Q: How does a binder grip a mostly helical site where alanines offer little to hold, and larger nonpolar side chains lie beside charged ones? The target is an HTH dtxR-type domain-containing protein from Myxococcota, and the design is a 91-residue minibinder.

Target sequence: MTMNDLAPHLLRTLYALQGEGAIVTLETLTAALEVRRADVRRAVTALHREGYLDALRMRLTLRGLALGAAFTAAPPRPLRRPSLRAVKAA

Starting binder: PKESDLEKLRKKLIKRYPEVPPSIVTVVIEAVKKGSKELGIDFTLEDFEDDAAEVLDAKLLLKALAAGDLEKAREIRKVMRARRARVAARQ

Predicted complex (target, then binder):
């Protein structure tokens, strides 16, 4: 799972949760997206670096909200999740 | 900026981004407008254009990367980099 595949889904999920007033944590995002925690952390870091997400507050910036709205209105392709047996390590 | 200015911007962006459905351009402009009101910042029309274009380019970049179209992705990154430099120089 690459950050490029996950980022649109992460943005959509944050857009929805933030619009509902939900408290967002890394655990909440990991559970909602059903992918590895490390992949979510990497995507969060990348979105923070690019100015779309305030990772300290777990809130989308102005640009992140606009991008999240765009991906909500025109959804990305479904995620291709690796098999847990194939990915599992220790 | 006035609603008439935003309508002109919408038409401009629709023409500039033919790959993007017009409804998505509208969604992006409305989201930037909502965000500027929530921040209490009176964005100029140029600020609106730059933020909307940044978001539209980001959406197209992520689409190109997911499709493995690296030449398209490189082109989009070049446009985004140039716009970011112009915005930074304005401050």

A: It has to fit the nonpolar surface closely while giving polar groups suitable partners. Every structure here is modeled, and every binding effect is a prediction rather than a measurement. Each candidate is compared with the parent sequence, the best design so far.

Q: If we swap Ala31→Ser and Leu62→Phe into the binder, does it hold on any differently?

A: Yes, it is predicted to hold on far better. In helix 2, Ser31 keeps alanine's contact with target Ala66 and adds a hydrogen bond to that residue's backbone. In helix 3, Phe62 covers target Pro8 and Phe71, as leucine does, but also reaches Asn4 and Ala7. Either mutation could supply the gain, and both enter the parent sequence.

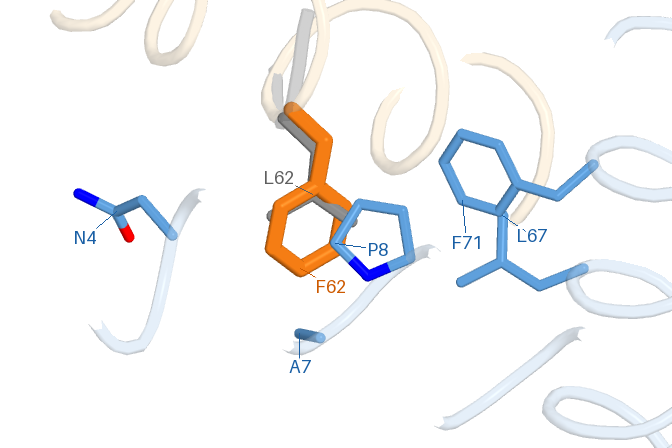
Leu62→Phe, old side chain gray and new orange, with target Asn4, Ala7, Pro8, Leu67 and Phe71 in blue. In every panel, a dashed line is a polar contact in that particular model; the discussion ignores those that don't recur across predictions.

Q: I'm thinking about Ala58→Ser with Ala66→Ile. Worth it?

A: Probably not; predicted binding falls sharply. Binder Ser58 gains a hydrogen bond to target Tyr52, but binder Glu54 loses its own. Ile66 touches target Asn4 and gives up alanine's backbone hydrogen bond to target Arg77. The lost bonds may outweigh the additions.

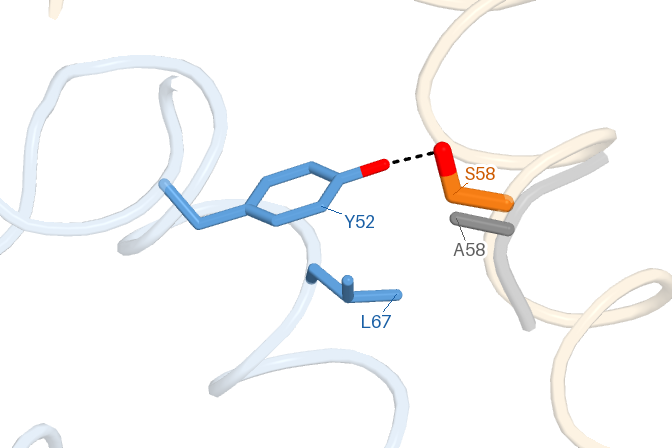
Ala58→Ser beside target Tyr52 and Leu67.

Q: I only have budget for improvements. Does Ser31→Met with Glu54→Arg qualify?

A: It doesn't; computed binding goes far down. The candidate cannot be placed reliably, so its contacts are unknown. Methionine lacks serine's hydroxyl, and arginine would bring positive charge near target Arg63, so either could be responsible.

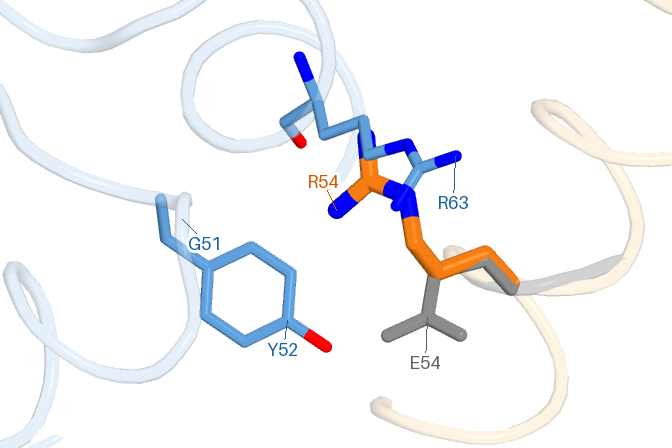
Glu54→Arg, laid onto the parent sequence's pose, near target Gly51, Tyr52 and Arg63.

Q: Claim: Ser31→Leu alone binds better than the parent sequence. Agree or disagree?

A: Disagree; it is predicted to bind far worse, again without a trustworthy placement. Leucine cannot make serine's hydrogen bond to the backbone of target Ala66, and is probably too bulky for so close an approach.

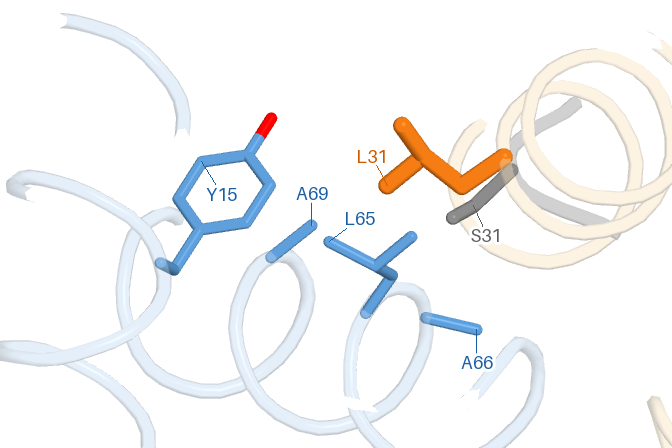
Ser31→Leu with target Tyr15, Leu65, Ala66 and Ala69.

Q: Would Val27→Thr with Phe62→Leu bind weaker or stronger?

A: Much weaker, the prediction says. Thr27, in helix 2, meets target Ala69 just as valine does. Binder Leu62 no longer reaches target Asn4 and Ala7, and binder Asp51 loses its packing against target Arg63. The missing ring is a plausible cause, though this pair doesn't isolate it.

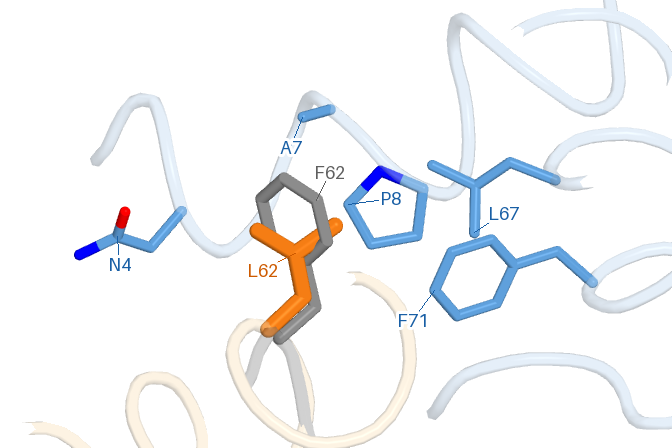
Phe62→Leu among target Asn4, Ala7, Pro8, Leu67 and Phe71.

Q: Does swapping in Lys59→Phe change the binder's hold?

A: Yes, the modeled hold improves. Lysine at this helix 3 position lies against target Ala70 and Phe71; phenylalanine keeps both and extends to Ala74. Binder Phe62 also picks up target Leu67. An aromatic ring likely suits this nonpolar patch better than a flexible, charged chain. Phe59 joins the parent sequence.

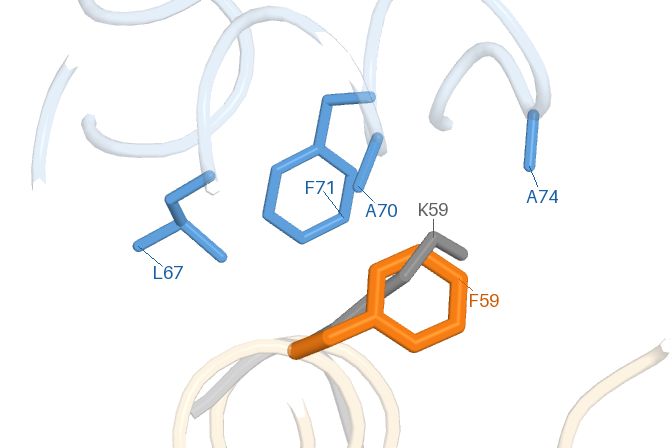
Lys59→Phe facing target Leu67, Ala70, Phe71 and Ala74.

Q: Is Ala58→Ser worth making by itself?

A: Not for binding; no change is expected. Serine keeps alanine's contacts with target Tyr52 and Leu67, and its added hydrogen bond to Tyr52 may only repay the cost of shedding water. This casts suspicion on Ile66 in the earlier pair, although the parent sequence now differs.

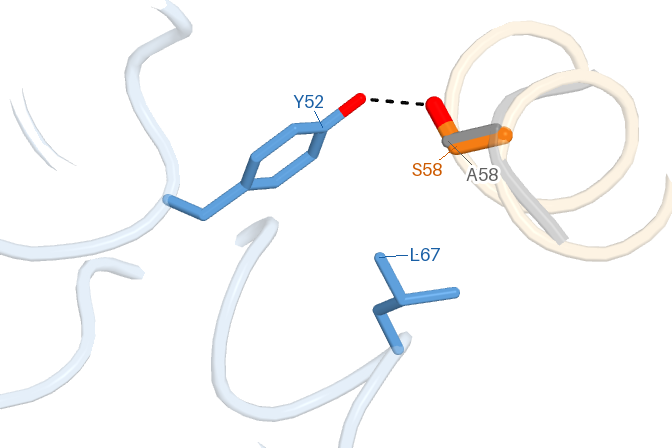
Ala58→Ser next to target Tyr52 and Leu67.

Q: Does Phe59→Tyr with Phe62→Leu earn a place in my budget?

A: It doesn't; predicted binding is flat. Tyr59 preserves phenylalanine's contacts. Binder Leu62 keeps target Ala7 and Phe71 but loses Pro8 and Leu67, while binder Lys63 gains contact with Phe71. The ring at 62 thus seems dispensable in some surroundings.

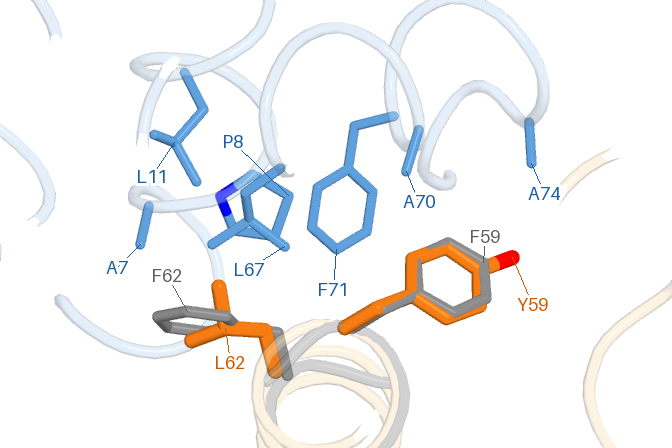
Phe62→Leu and Phe59→Tyr near target Ala7, Pro8, Leu67, Ala70, Phe71 and Ala74.

Q: Suppose I claim Val27→Thr alone beats the parent sequence. Do you agree?

A: I disagree; they are computed to be about equal. These similarly shaped, branched side chains both rest on target Ala69. That suggests Phe62→Leu drives the drop when paired with Thr27 in the earlier, Lys59-bearing design.

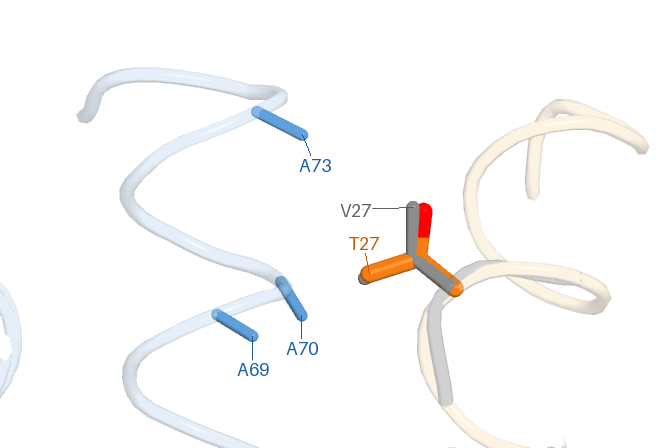
Val27→Thr opposite target Ala69, Ala70 and Ala73.

Q: Weaker or stronger with Glu54→Pro and Phe62→Tyr?

A: Probably neither; predicted binding is roughly equal. Tyr62 keeps phenylalanine's partners. Pro54 stays against target Arg63 but loses the hydrogen bond to target Tyr52. A new backbone hydrogen bond between binder Asp50 and target Arg63 may compensate.

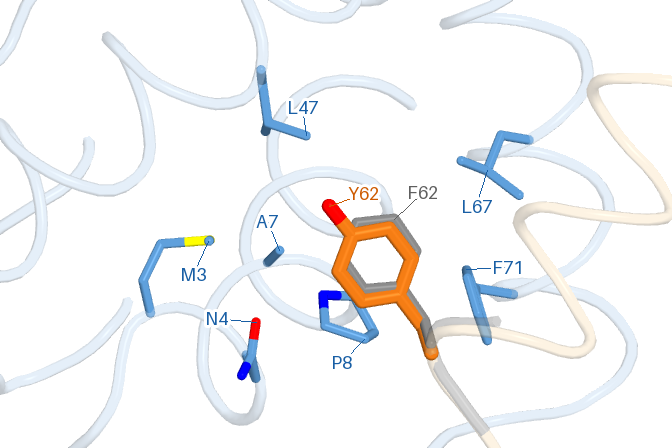
Phe62→Tyr amid target residues including Ala7, Pro8, Leu67 and Phe71.

Q: If we put in Ile41→Trp and Ala58→Ile, is the grip any different?

A: Yes, it is predicted to loosen greatly. Trp41, in a loop, leans on target Leu62, which isoleucine only grazes, and Ile58 retains target Tyr52 and Leu67. However, binder Ser31 loses its hydrogen bond, and binder Phe62 trades target Leu67 for Asn4. Added bulk at either position may shift the helices out of fit.

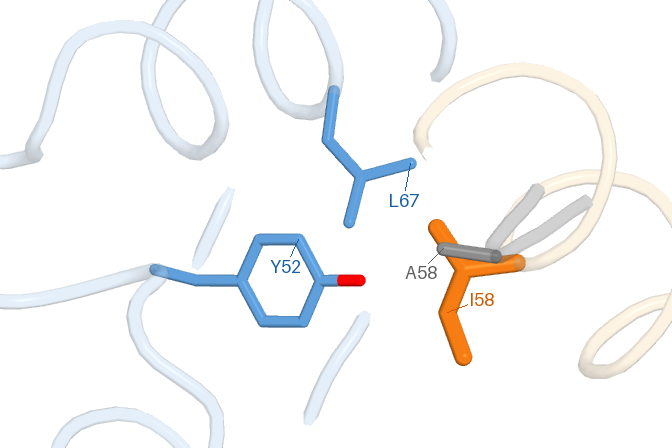
Ala58→Ile alongside target Tyr52 and Leu67.

Q: How about Phe43→Tyr with Ala66→Val? Worthwhile?

A: Not for binding, which is expected to stay level. Either ring at loop position 43 contacts target Leu62. Binder Val66 settles against target Arg77 with a backbone hydrogen bond, where alanine now hardly reaches, but this brings no evident benefit.

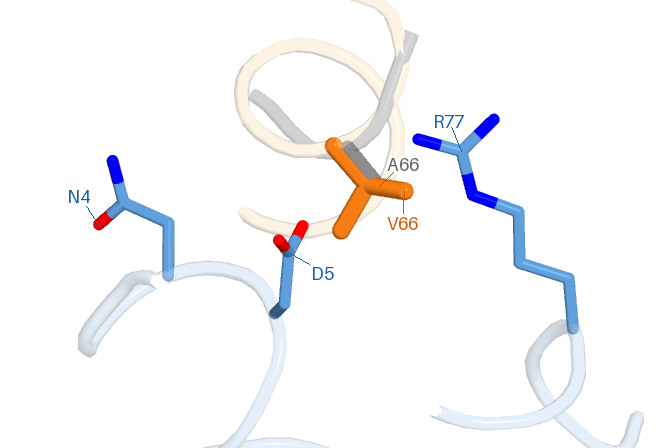
Binder Ala66→Val near target Asn4, Asp5 and Arg77.

Q: I can only pay for tighter binding. Does Phe43→Leu with Glu54→Asp qualify?

A: It qualifies; predicted binding goes up. In helix 3, the shorter Asp54 keeps the hydrogen bond to target Tyr52 and adds a salt bridge with target Arg63. Leu43 largely withdraws from target Leu62, while binder Ser36 comes into contact with it. Binder Arg84 gains hydrogen bonds to target Tyr52 and the backbone of target Glu50. The richer polar network may explain the gain, but neither mutation is isolated. Both carry forward.

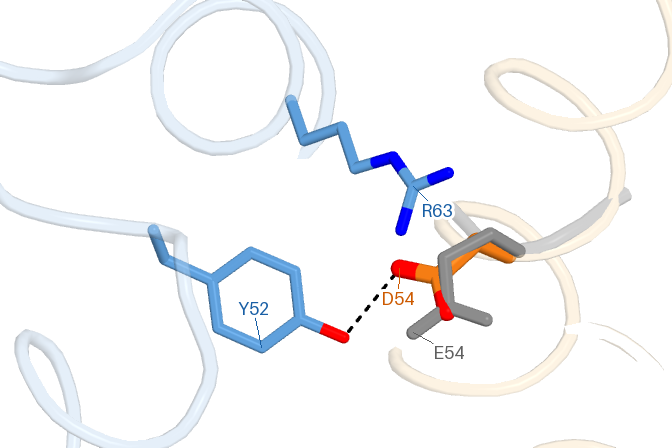
Glu54→Asp with target Tyr52 and Arg63.

Q: Claim: Ser36→Leu makes a better binder. Agree?

A: Disagree; it is modeled as about equal. Leucine in helix 2 touches target Leu62, as serine does, but binder Leu39 loses that contact. Binder Asp51's salt bridge and binder Ala66's backbone hydrogen bond also go, perhaps offsetting any benefit from extra nonpolar surface.

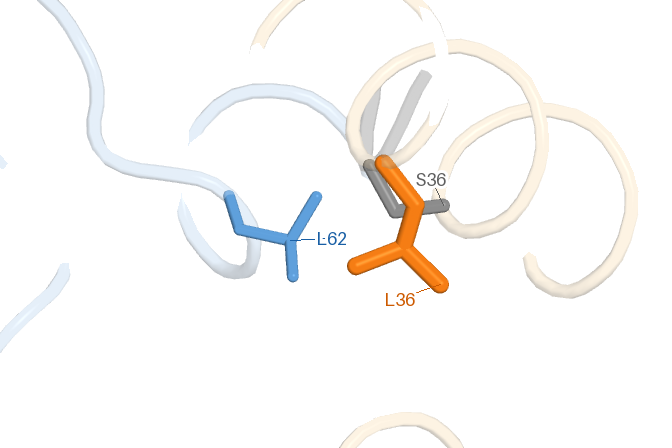
Ser36→Leu beside target Leu62.

Q: Would Asp50→Tyr with Arg84→Met weaken binding or strengthen it?

A: Weaken it, according to the prediction. From helix 4, Arg84 forms a salt bridge with target Glu50 and hydrogen bonds to its backbone and to target Tyr52, whereas binder Asp50 only brushes target Arg63. Neither replacement keeps a lasting contact. Losing arginine's network is the likelier cause, though Tyr50 may contribute.

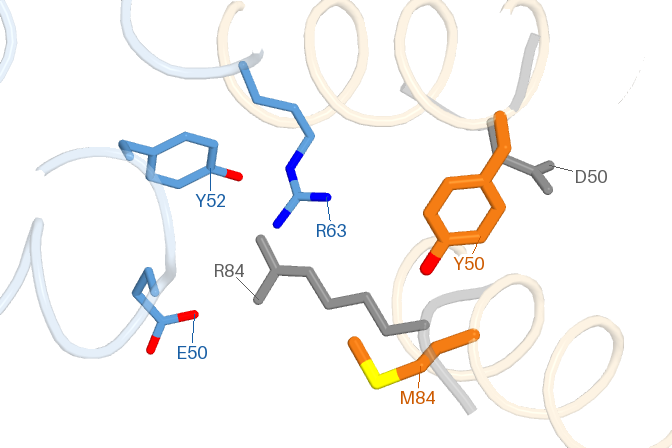
Arg84→Met and Asp50→Tyr with target Glu50, Tyr52 and Arg63.

Q: Does the binder hold on differently with Ile24→Tyr?

A: Not really; the computed hold is as before. Tyrosine in helix 2 covers target Ala73 and Ala74 as isoleucine does. Binder Ser31 loses its hydrogen bond, suggesting that this bond is not essential by itself.

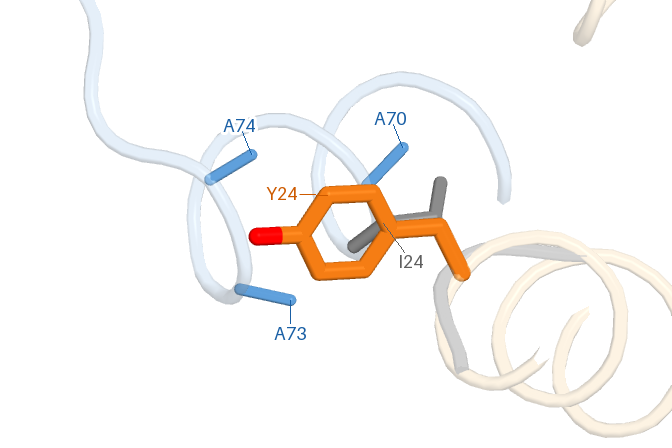
Ile24→Tyr facing target Ala70, Ala73 and Ala74.

Q: I'm considering Val32→Ile with Asp50→Asn. Worth it?

A: Not for binding; no change is predicted. Ile32 keeps target Leu62 and also reaches target Ala66. Asn50 lacks aspartate's faint contact with target Arg63, and binder Asp51 loses its salt bridge there. These shifts may be minor or may cancel.

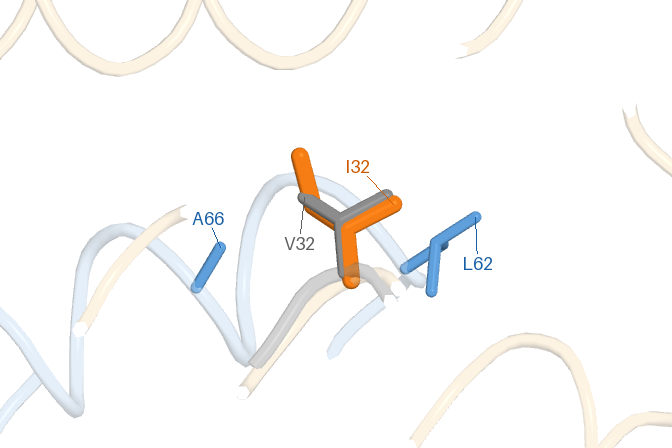
Val32→Ile near target Leu62 and Ala66.

Q: Does Asp51→Ser fit an improvements-only budget?

A: It doesn't; modeled binding is flat. Serine in helix 3 still touches target Arg63 but cannot form aspartate's salt bridge. Binder Asp54 already pairs with that arginine, which may make Asp51's charge redundant.

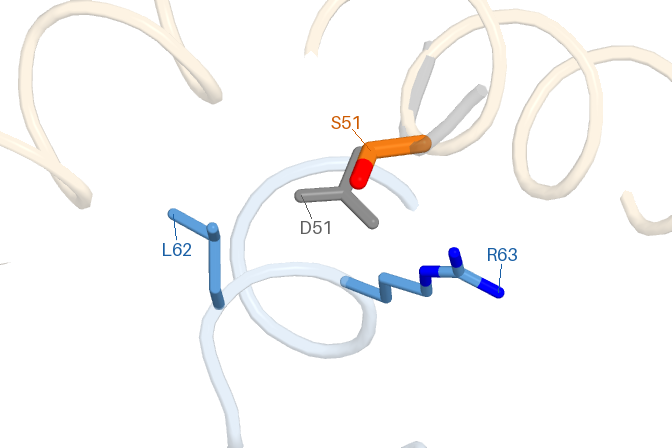
Asp51→Ser next to target Leu62 and Arg63.

Q: Which design comes out best overall?

A: The one carrying Ala31→Ser, Phe43→Leu, Glu54→Asp, Lys59→Phe and Leu62→Phe. It is predicted to bind far better than the start, with a confidently modeled interface.

Its sequence: PKESDLEKLRKKLIKRYPEVPPSIVTVVIESVKKGSKELGIDLTLEDFEDDAADVLDAFLLFKALAAGDLEKAREIRKVMRARRARVAARQ

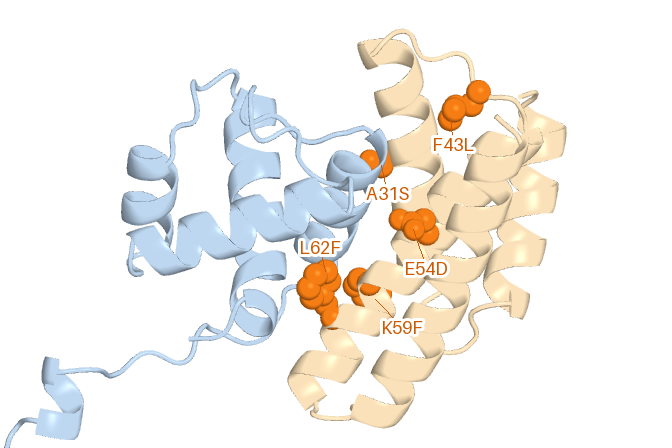
The whole final complex, target pale blue and binder pale orange, with side chains that differ from the start as orange spheres.

Q: So what does this target want from a binder?

A: The predictions favor aromatic rings at binder positions 59 and 62, around target Phe71. The evidence is cleanest for Phe59, since leucine at 62 is tolerated alongside Tyr59. They also favor small side chains at binder 31, where serine meets the backbone of target Ala66, and probably at 58, where alanine or serine serves. Binder Ile24, Val27, Val32 and Val55 supply further nonpolar contact.

At the polar edge, the predictions favor a short acid at binder 54 and arginine at 84, engaging target Arg63, Tyr52 and Glu50, though both preferences rest on paired mutations. They disfavor bulk at binder 31 and, less certainly, arginine at 54, isoleucine at 58 or 66, and tryptophan at 41. Simply enlarging binder residues 24, 32 or 36 brings no predicted gain.